# Engineering a nanobody against a bacterial immunoglobulin-like domain

The target is a bacterial spore germination immunoglobulin-like domain-containing protein from Streptosporangiales.

Target sequence: MKVPAEQLAGMLHGQVVDPGAQPTHVVHRDEGWTVDVSWEVTGELVDWLAGCWQLEIIADLMGGGETRHPSPPVELTFTPGSGRYTASIPMRGQLAPGTYDLVVNLTTTTAAGTAGALGGFVVISKVTVKE

Starting nanobody, numbered sequentially rather than by an antibody scheme: QVQLQESGGGLVQAGGSLRLSCAASGSTISNYLVGWYRQAPGKQRELVAVISVGVTDYADSVKGRFTISRDNAKNTVYLQMDSLRPEDTAVYYCNAELRPWNRENYWGQGTQVTVSS

Predicted starting complex, target first:
Amino acid sequence: MKVPAEQLAGMLHGQVVDPGAQPTHVVHRDEGWTVDVSWEVTGELVDWLAGCWQLEIIADLMGGGETRHPSPPVELTFTPGSGRYTASIPMRGQLAPGTYDLVVNLTTTTAAGTAGALGGFVVISKVTVKE
Amino acid sequence: QVQLQESGGGLVQAGGSLRLSCAASGSTISNYLVGWYRQAPGKQRELVAVISVGVTDYADSVKGRFTISRDNAKNTVYLQMDSLRPEDTAVYYCNAELRPWNRENYWGQGTQVTVSS
Repeated sequence: MKVPAEQLAGMLHGQVVDPGAQPTHVVHRDEGWTVDVSWEVTGELVDWLAGCWQLEIIADLMGGGETRHPSPPVELTFTPGSGRYTASIPMRGQLAPGTYDLVVNLTTTTAAGTAGALGGFVVISKVTVKE
Repeated sequence: QVQLQESGGGLVQAGGSLRLSCAASGSTISNYLVGWYRQAPGKQRELVAVISVGVTDYADSVKGRFTISRDNAKNTVYLQMDSLRPEDTAVYYCNAELRPWNRENYWGQGTQVTVSS
């Protein structure tokens, strides 16, 4: 669904943080690291959005396959009066050691539960998970 | 500003159960990363359980015995502790973090859990 930017526009940011909440591209598998996600929707239509966000991290192992975290995706309802959202996704123990591209994938569902028109993704390249 | 108040600690026999509550005031914490930590005398504070947006994780020592949950209507996070052991004896702290917008980090005062044999 496309609308003029002054009516509806969005930003999506994600980063890996270590147990000390510092941005990093290197984590230890069994320490309390997270993927911190923020997104913002602006414009005149923000207060009229209905439905839910669906948020997941797609971990793409270099030389291997993909996994999704969490499964099923996190569901967050639209917040009337605010277009700013955050989530910290705990990842401890979720990925075997290796080097990944992590895709922060954001989609929507309508109030009826069908696929919505809003969404986006951002890639965090070359995240190394160590023992 | 968020204030966190733990409750539900106390003395319980081994094998028993307790439910800790972390009630938040000042702001809703539904999208915060909320964790229970514990500190026994002479030991460092350790993570027990964490919940964020419905995703949970647990320290290996408590997995299968403790359950973290959240009631957004009451703005409260719970730690259900079952099959308690004397080594679970500690002060339990609630922590709530919000990132990256504001780097908010709040701690409660702690609640004592004592498990007798």

Every structure and outcome here reflects a prediction model's view of the interface, not a laboratory measurement.

## CDR2 and CDR3

Trial 1 makes the mutations Tyr58→Gln/Leu98→Ile, in the binder's CDR2 and CDR3 loops respectively. The starting design cannot be placed reliably on the target, so neither old residue has assignable contacts. The variant is predicted to bind better and becomes the parent, the design on which further mutations are made. Gln58 forms a backbone hydrogen bond with target Arg92, and Ile98 grazes target Thr86. Either mutation could be responsible.

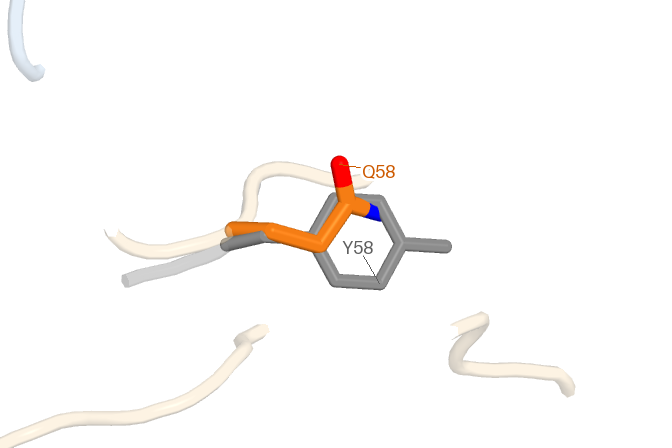
Tyr58→Gln, with the old side chain gray and the new one orange; target residues, blue in close-ups, are too distant to appear here. In every panel, a dashed line is a polar contact in that particular model; the text follows the consensus of the predictions, so the two can differ.

Trial 2 introduces Val53→Leu/Val55→Asn in CDR2. Val53 rests against target Val74 and Ala87, and Val55 against target Pro70 and Pro90. The result is a large predicted loss, with no dependable pose remaining. These target residues are nonpolar, so a polar asparagine may suit them poorly, although the longer leucine could also be at fault.

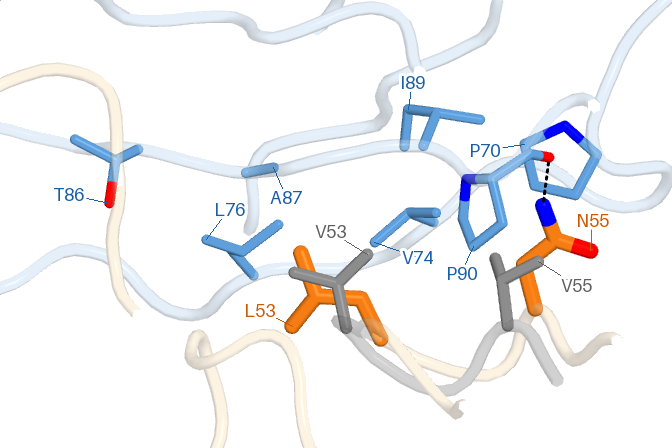
Val53→Leu/Val55→Asn, with target residues including Pro70, Val74, Ala87 and Pro90.

Trial 3 tests Val55→Met/Arg103→Leu. Val55 lies on the two target prolines, while Arg103 in CDR3 only brushes target Ala21. This variant is far inferior by the score, and its position on the target is uncertain. Methionine is nonpolar but longer and more flexible than valine, so shape may matter at position 55. Removing the CDR3 charge is another possible cause.

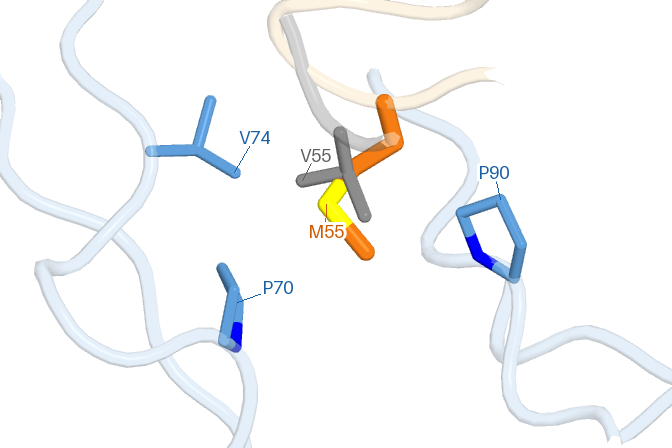
Val55→Met, with target Pro70, Val74 and Pro90.

Trial 4 combines Ser52→Phe/Trp101→Tyr. In CDR2, Ser52 hydrogen-bonds to the backbone of target Ser88 and touches target Pro90. In CDR3, Trp101 contacts target Met11, Ser38, Glu40, Arg84 and Thr86, and hydrogen-bonds to the backbone of target Tyr85. The pair brings a large predicted gain, and both mutations enter the parent.

Phe52 now spreads across target Val74, Ala87, Ser88, Ile89 and Pro90, whereas Tyr101 retains only target Ser38. Elsewhere, binder Val53 leaves target Ala87, and binder Asp60 loses a salt bridge with target Arg92 and approaches the similarly charged target Asp30. Covering a mostly nonpolar patch with a phenyl ring plausibly outweighs these costs, but the trial does not separate the two mutations.

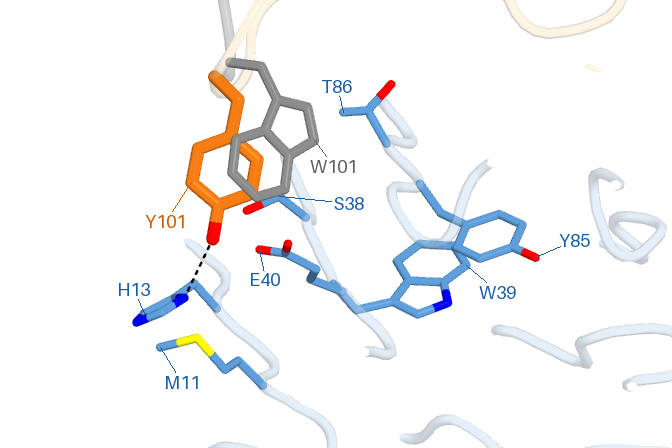
Trp101→Tyr, with target residues including Met11, Ser38, Glu40, Tyr85 and Thr86.

## Around target Thr86 and Ser38

Trial 5 makes Val55→Ser/Ile98→Pro. In the parent, Val55 still meets target Pro70 and Pro90, and Ile98 now packs against target Thr86. Predicted binding is far worse, and no reliable complex emerges. Serine offers less nonpolar surface, while proline restricts the backbone and removes its amide hydrogen, so either could be disruptive.

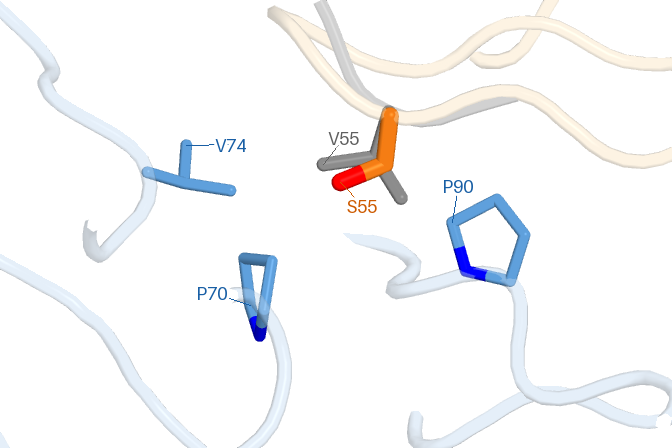
Val55→Ser overlaid on the parent's pose, with target Pro70, Val74 and Pro90.

Trial 6 changes two CDR3 residues, Ile98→Gly/Asn105→Glu. Ile98 contacts target Thr86, whereas Asn105 has no consistent partner on the target. A large predicted loss follows, leaving the binding geometry undefined. From this pair alone, the missing side chain and the added negative charge are both possible causes.

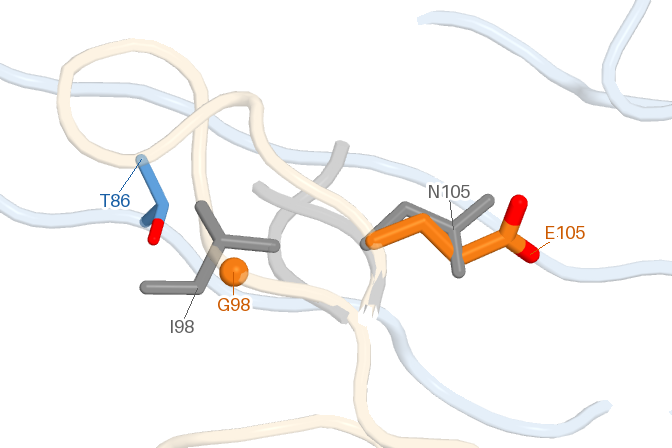
Ile98→Gly/Asn105→Glu overlaid on the parent's pose, with target Thr86.

Trial 7 makes Ile98→Gly alone, removing the side chain that lies against target Thr86. The variant is predicted to bind far worse and cannot be placed with confidence. The glycine is therefore sufficient for a loss like that in trial 6. A β-branched isoleucine may help hold CDR3 in shape, whereas glycine allows many backbone conformations.

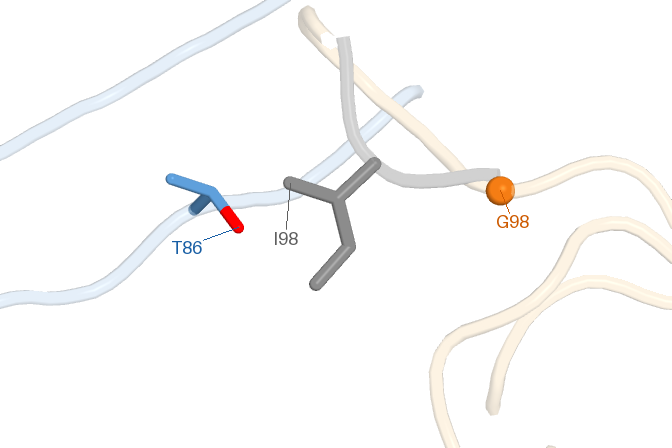
Ile98→Gly, with target Thr86.

Trial 8 introduces Asn31→Trp/Ile98→His. Asn31, in CDR1, touches target Leu76, and Ile98 touches target Thr86. By the score, the variant is far inferior to the parent, with no trustworthy pose to inspect. The bulky tryptophan may not fit, or the flat, polar histidine may be a poor substitute for isoleucine.

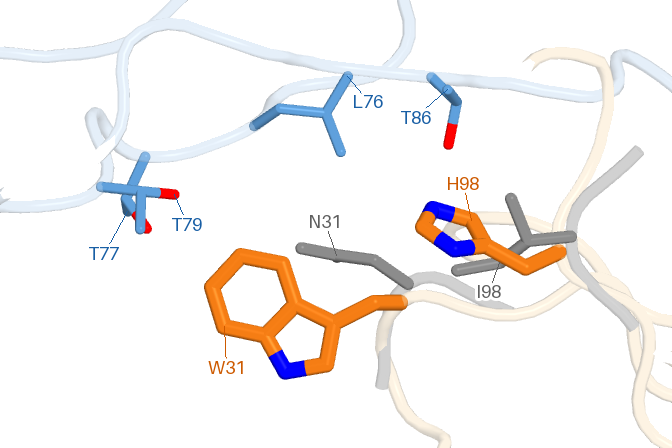
Asn31→Trp/Ile98→His overlaid on the parent's pose, with target Leu76, Thr77, Thr79 and Thr86.

Trial 9 tests Tyr101→Asp, replacing a ring that sits against target Ser38. The predicted loss is large, and the binder no longer settles in a definite position. Both tryptophan and tyrosine have made contacts here, which suggests that the site prefers a broad aromatic surface to a short, charged group.

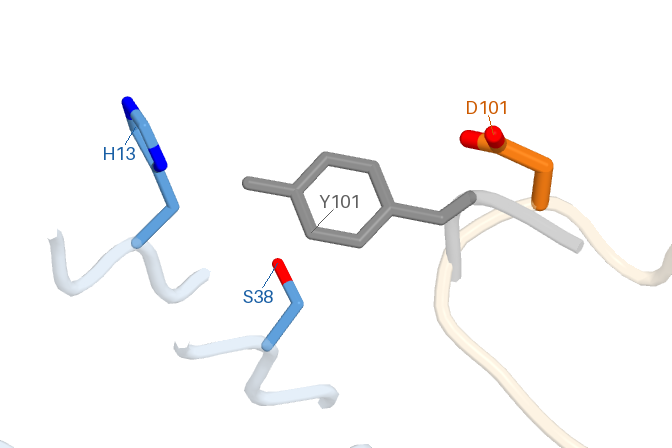
Tyr101→Asp overlaid on the parent's pose, with target His13 and Ser38.

## Around target Pro90

Trial 10 makes Val50→Gly in CDR2, where the valine leans on target Pro90. The variant is superior by the score, and Gly50 is carried forward.

The glycine only just reaches that proline, but other contacts appear. Binder Leu47 gains a backbone hydrogen bond with target Arg92, Phe52 reaches target Leu76, and Val55 reaches target Val74. Meanwhile, binder Asp57 loses its salt bridge with target Arg92, and Ile98 no longer packs against target Thr86. Removing the valine side chain may let CDR2 sit more snugly on the nonpolar patch.

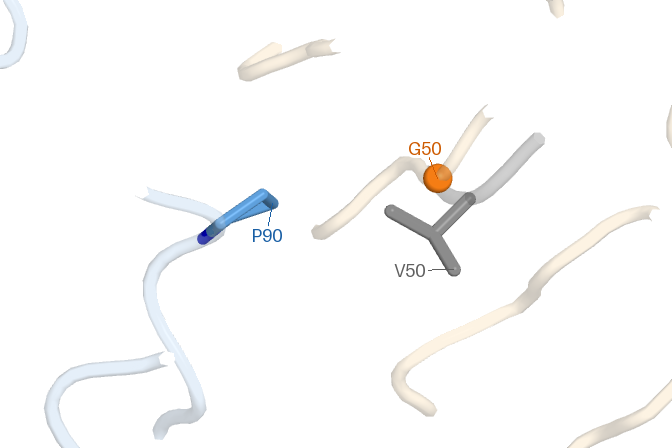
Val50→Gly, with target Pro90.

Trial 11 applies Phe52→Leu/Val55→His to the new parent. Phe52 covers target Val74, Leu76 and Ala87 through Pro90, while Val55 meets target Pro70, Val74 and Pro90. The variant is predicted to bind far worse, and its contacts cannot be assigned. Leucine may cover the patch less fully than the ring, and histidine may be too large or polar for the valine's place.

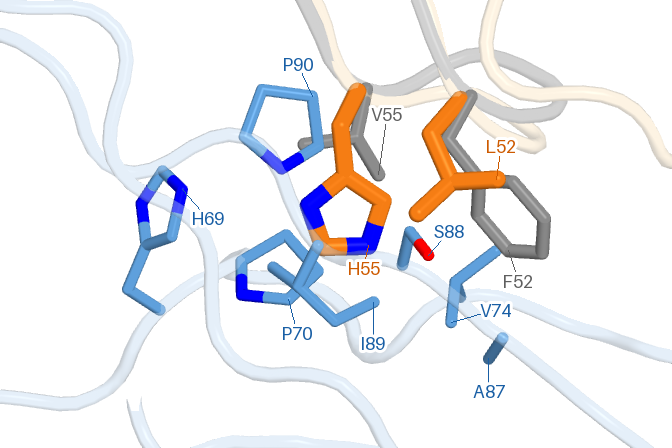
Phe52→Leu/Val55→His overlaid on the parent's pose, with target residues including Pro70, Val74, Ile89 and Pro90.

Trial 12 tests Ile51→Thr, at a CDR2 residue in only glancing contact with target Pro90. The outcome is a large predicted loss. Thr51 keeps that faint contact, but binder Phe52 loses target Leu76. So small a change hardly explains the result. This isoleucine usually faces into a nanobody's core, so it may support the loop from behind.

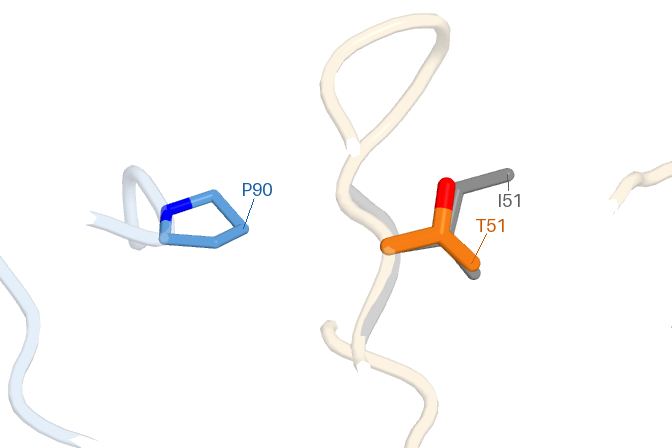
Ile51→Thr, with target Pro90.

## Along the target's strands

Trial 13 makes Tyr101→Arg. In the current parent, the tyrosine lies against target Ser38, Arg84 and Thr86. The variant proves far inferior by the score. Arg101 loses this packing and places its positive charge near target Arg84, although binder Pro100 gains contact with target Val37. Repulsion may contribute, but since aspartate also fares badly, loss of the aromatic ring is the likelier shared cause.

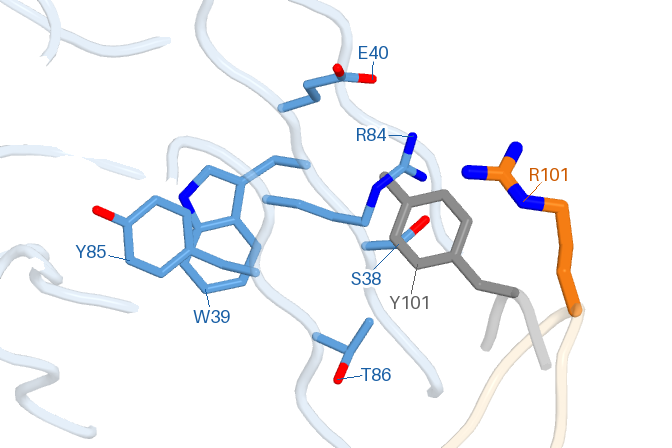
Tyr101→Arg, with target residues including Ser38, Arg84 and Thr86.

Trial 14 introduces Val53→Arg, where the valine touches target Val74. Predicted binding is essentially unchanged, and the parent is kept. Arg53 contacts target Val74 and Leu76 and hydrogen-bonds to the backbone of target Glu75. Binder Asn31 also gains hydrogen bonds to target Thr86, while Phe52 loses target Leu76. The added interactions may merely offset that loss and the cost of ordering a long side chain.

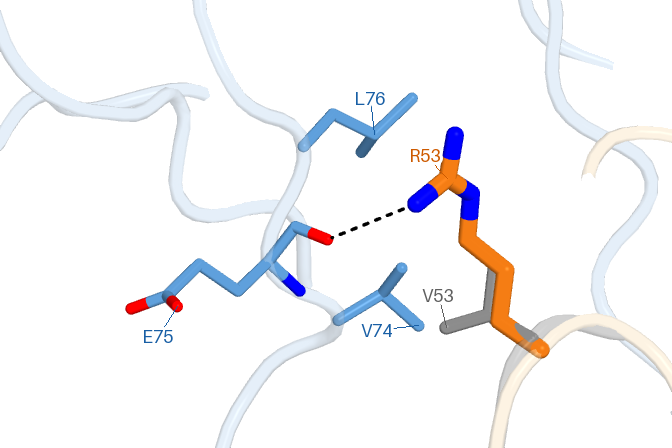
Val53→Arg, with target Val74, Glu75 and Leu76.

Trial 15 combines Phe52→Pro/Val55→Phe. Phe52 spans target Val74, Leu76 and Ala87 through Pro90, and Val55 adjoins target Pro70, Val74 and Pro90. The pair gives a large predicted loss and no credible pose. A ring at position 55 apparently cannot stand in for one at 52 in this combination, where proline may also distort the loop.

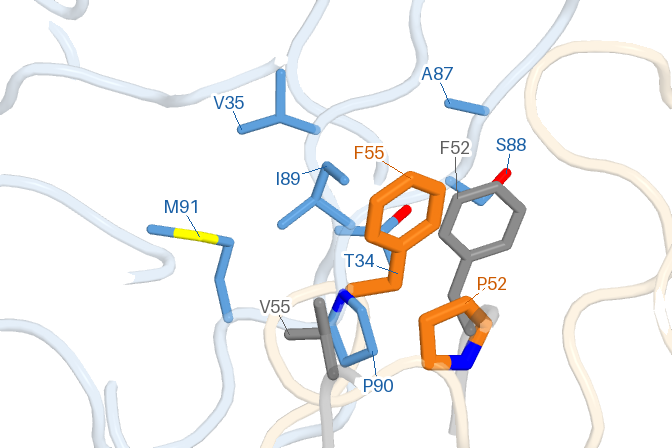
Phe52→Pro/Val55→Phe overlaid on the parent's pose, with target residues including Ala87, Ser88, Ile89 and Pro90.

## The whole interface

The best design is the parent established in trial 10, carrying Val50→Gly/Ser52→Phe/Tyr58→Gln/Leu98→Ile/Trp101→Tyr. It is predicted to bind far better than the starting nanobody, and its interface is modelled with confidence.

Final sequence: QVQLQESGGGLVQAGGSLRLSCAASGSTISNYLVGWYRQAPGKQRELVAGIFVGVTDQADSVKGRFTISRDNAKNTVYLQMDSLRPEDTAVYYCNAEIRPYNRENYWGQGTQVTVSS

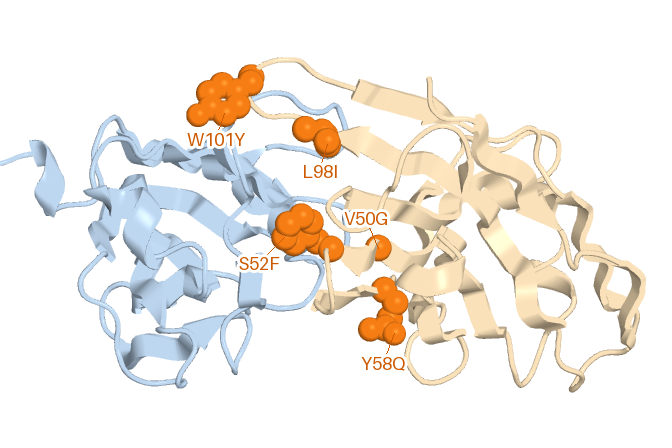
The final complex, with the target pale blue, the binder pale orange and side chains that differ from the start as orange spheres.

The predictions favor a nonpolar CDR2 face over target Pro70, Val74, Leu76 and Ala87 through Pro90. Binder Phe52 supplies a broad ring and Val55 a compact neighbor. Every replacement of either accompanies a large predicted loss, though always alongside another mutation. Single mutations favor glycine over valine at binder position 50 and isoleucine over threonine at 51, while 53 accepts valine or arginine.

In CDR3, the predictions favor an aromatic residue at 101, facing target Ser38, Arg84 and Thr86, and isoleucine at 98, perhaps for loop shape more than direct contact. Polar contacts, untested by mutation, complete the modelled interface. Binder Arg99 forms a salt bridge with target Asp36, binder Asp60 forms one with target Arg29, and binder Asp57 hydrogen-bonds to the backbone of target Met91 and Arg92.

On these predictions, the clearest things to avoid in the binder are aspartate or arginine at 101, glycine at 98 and threonine at 51, followed by combinations that give up Phe52 or Val55.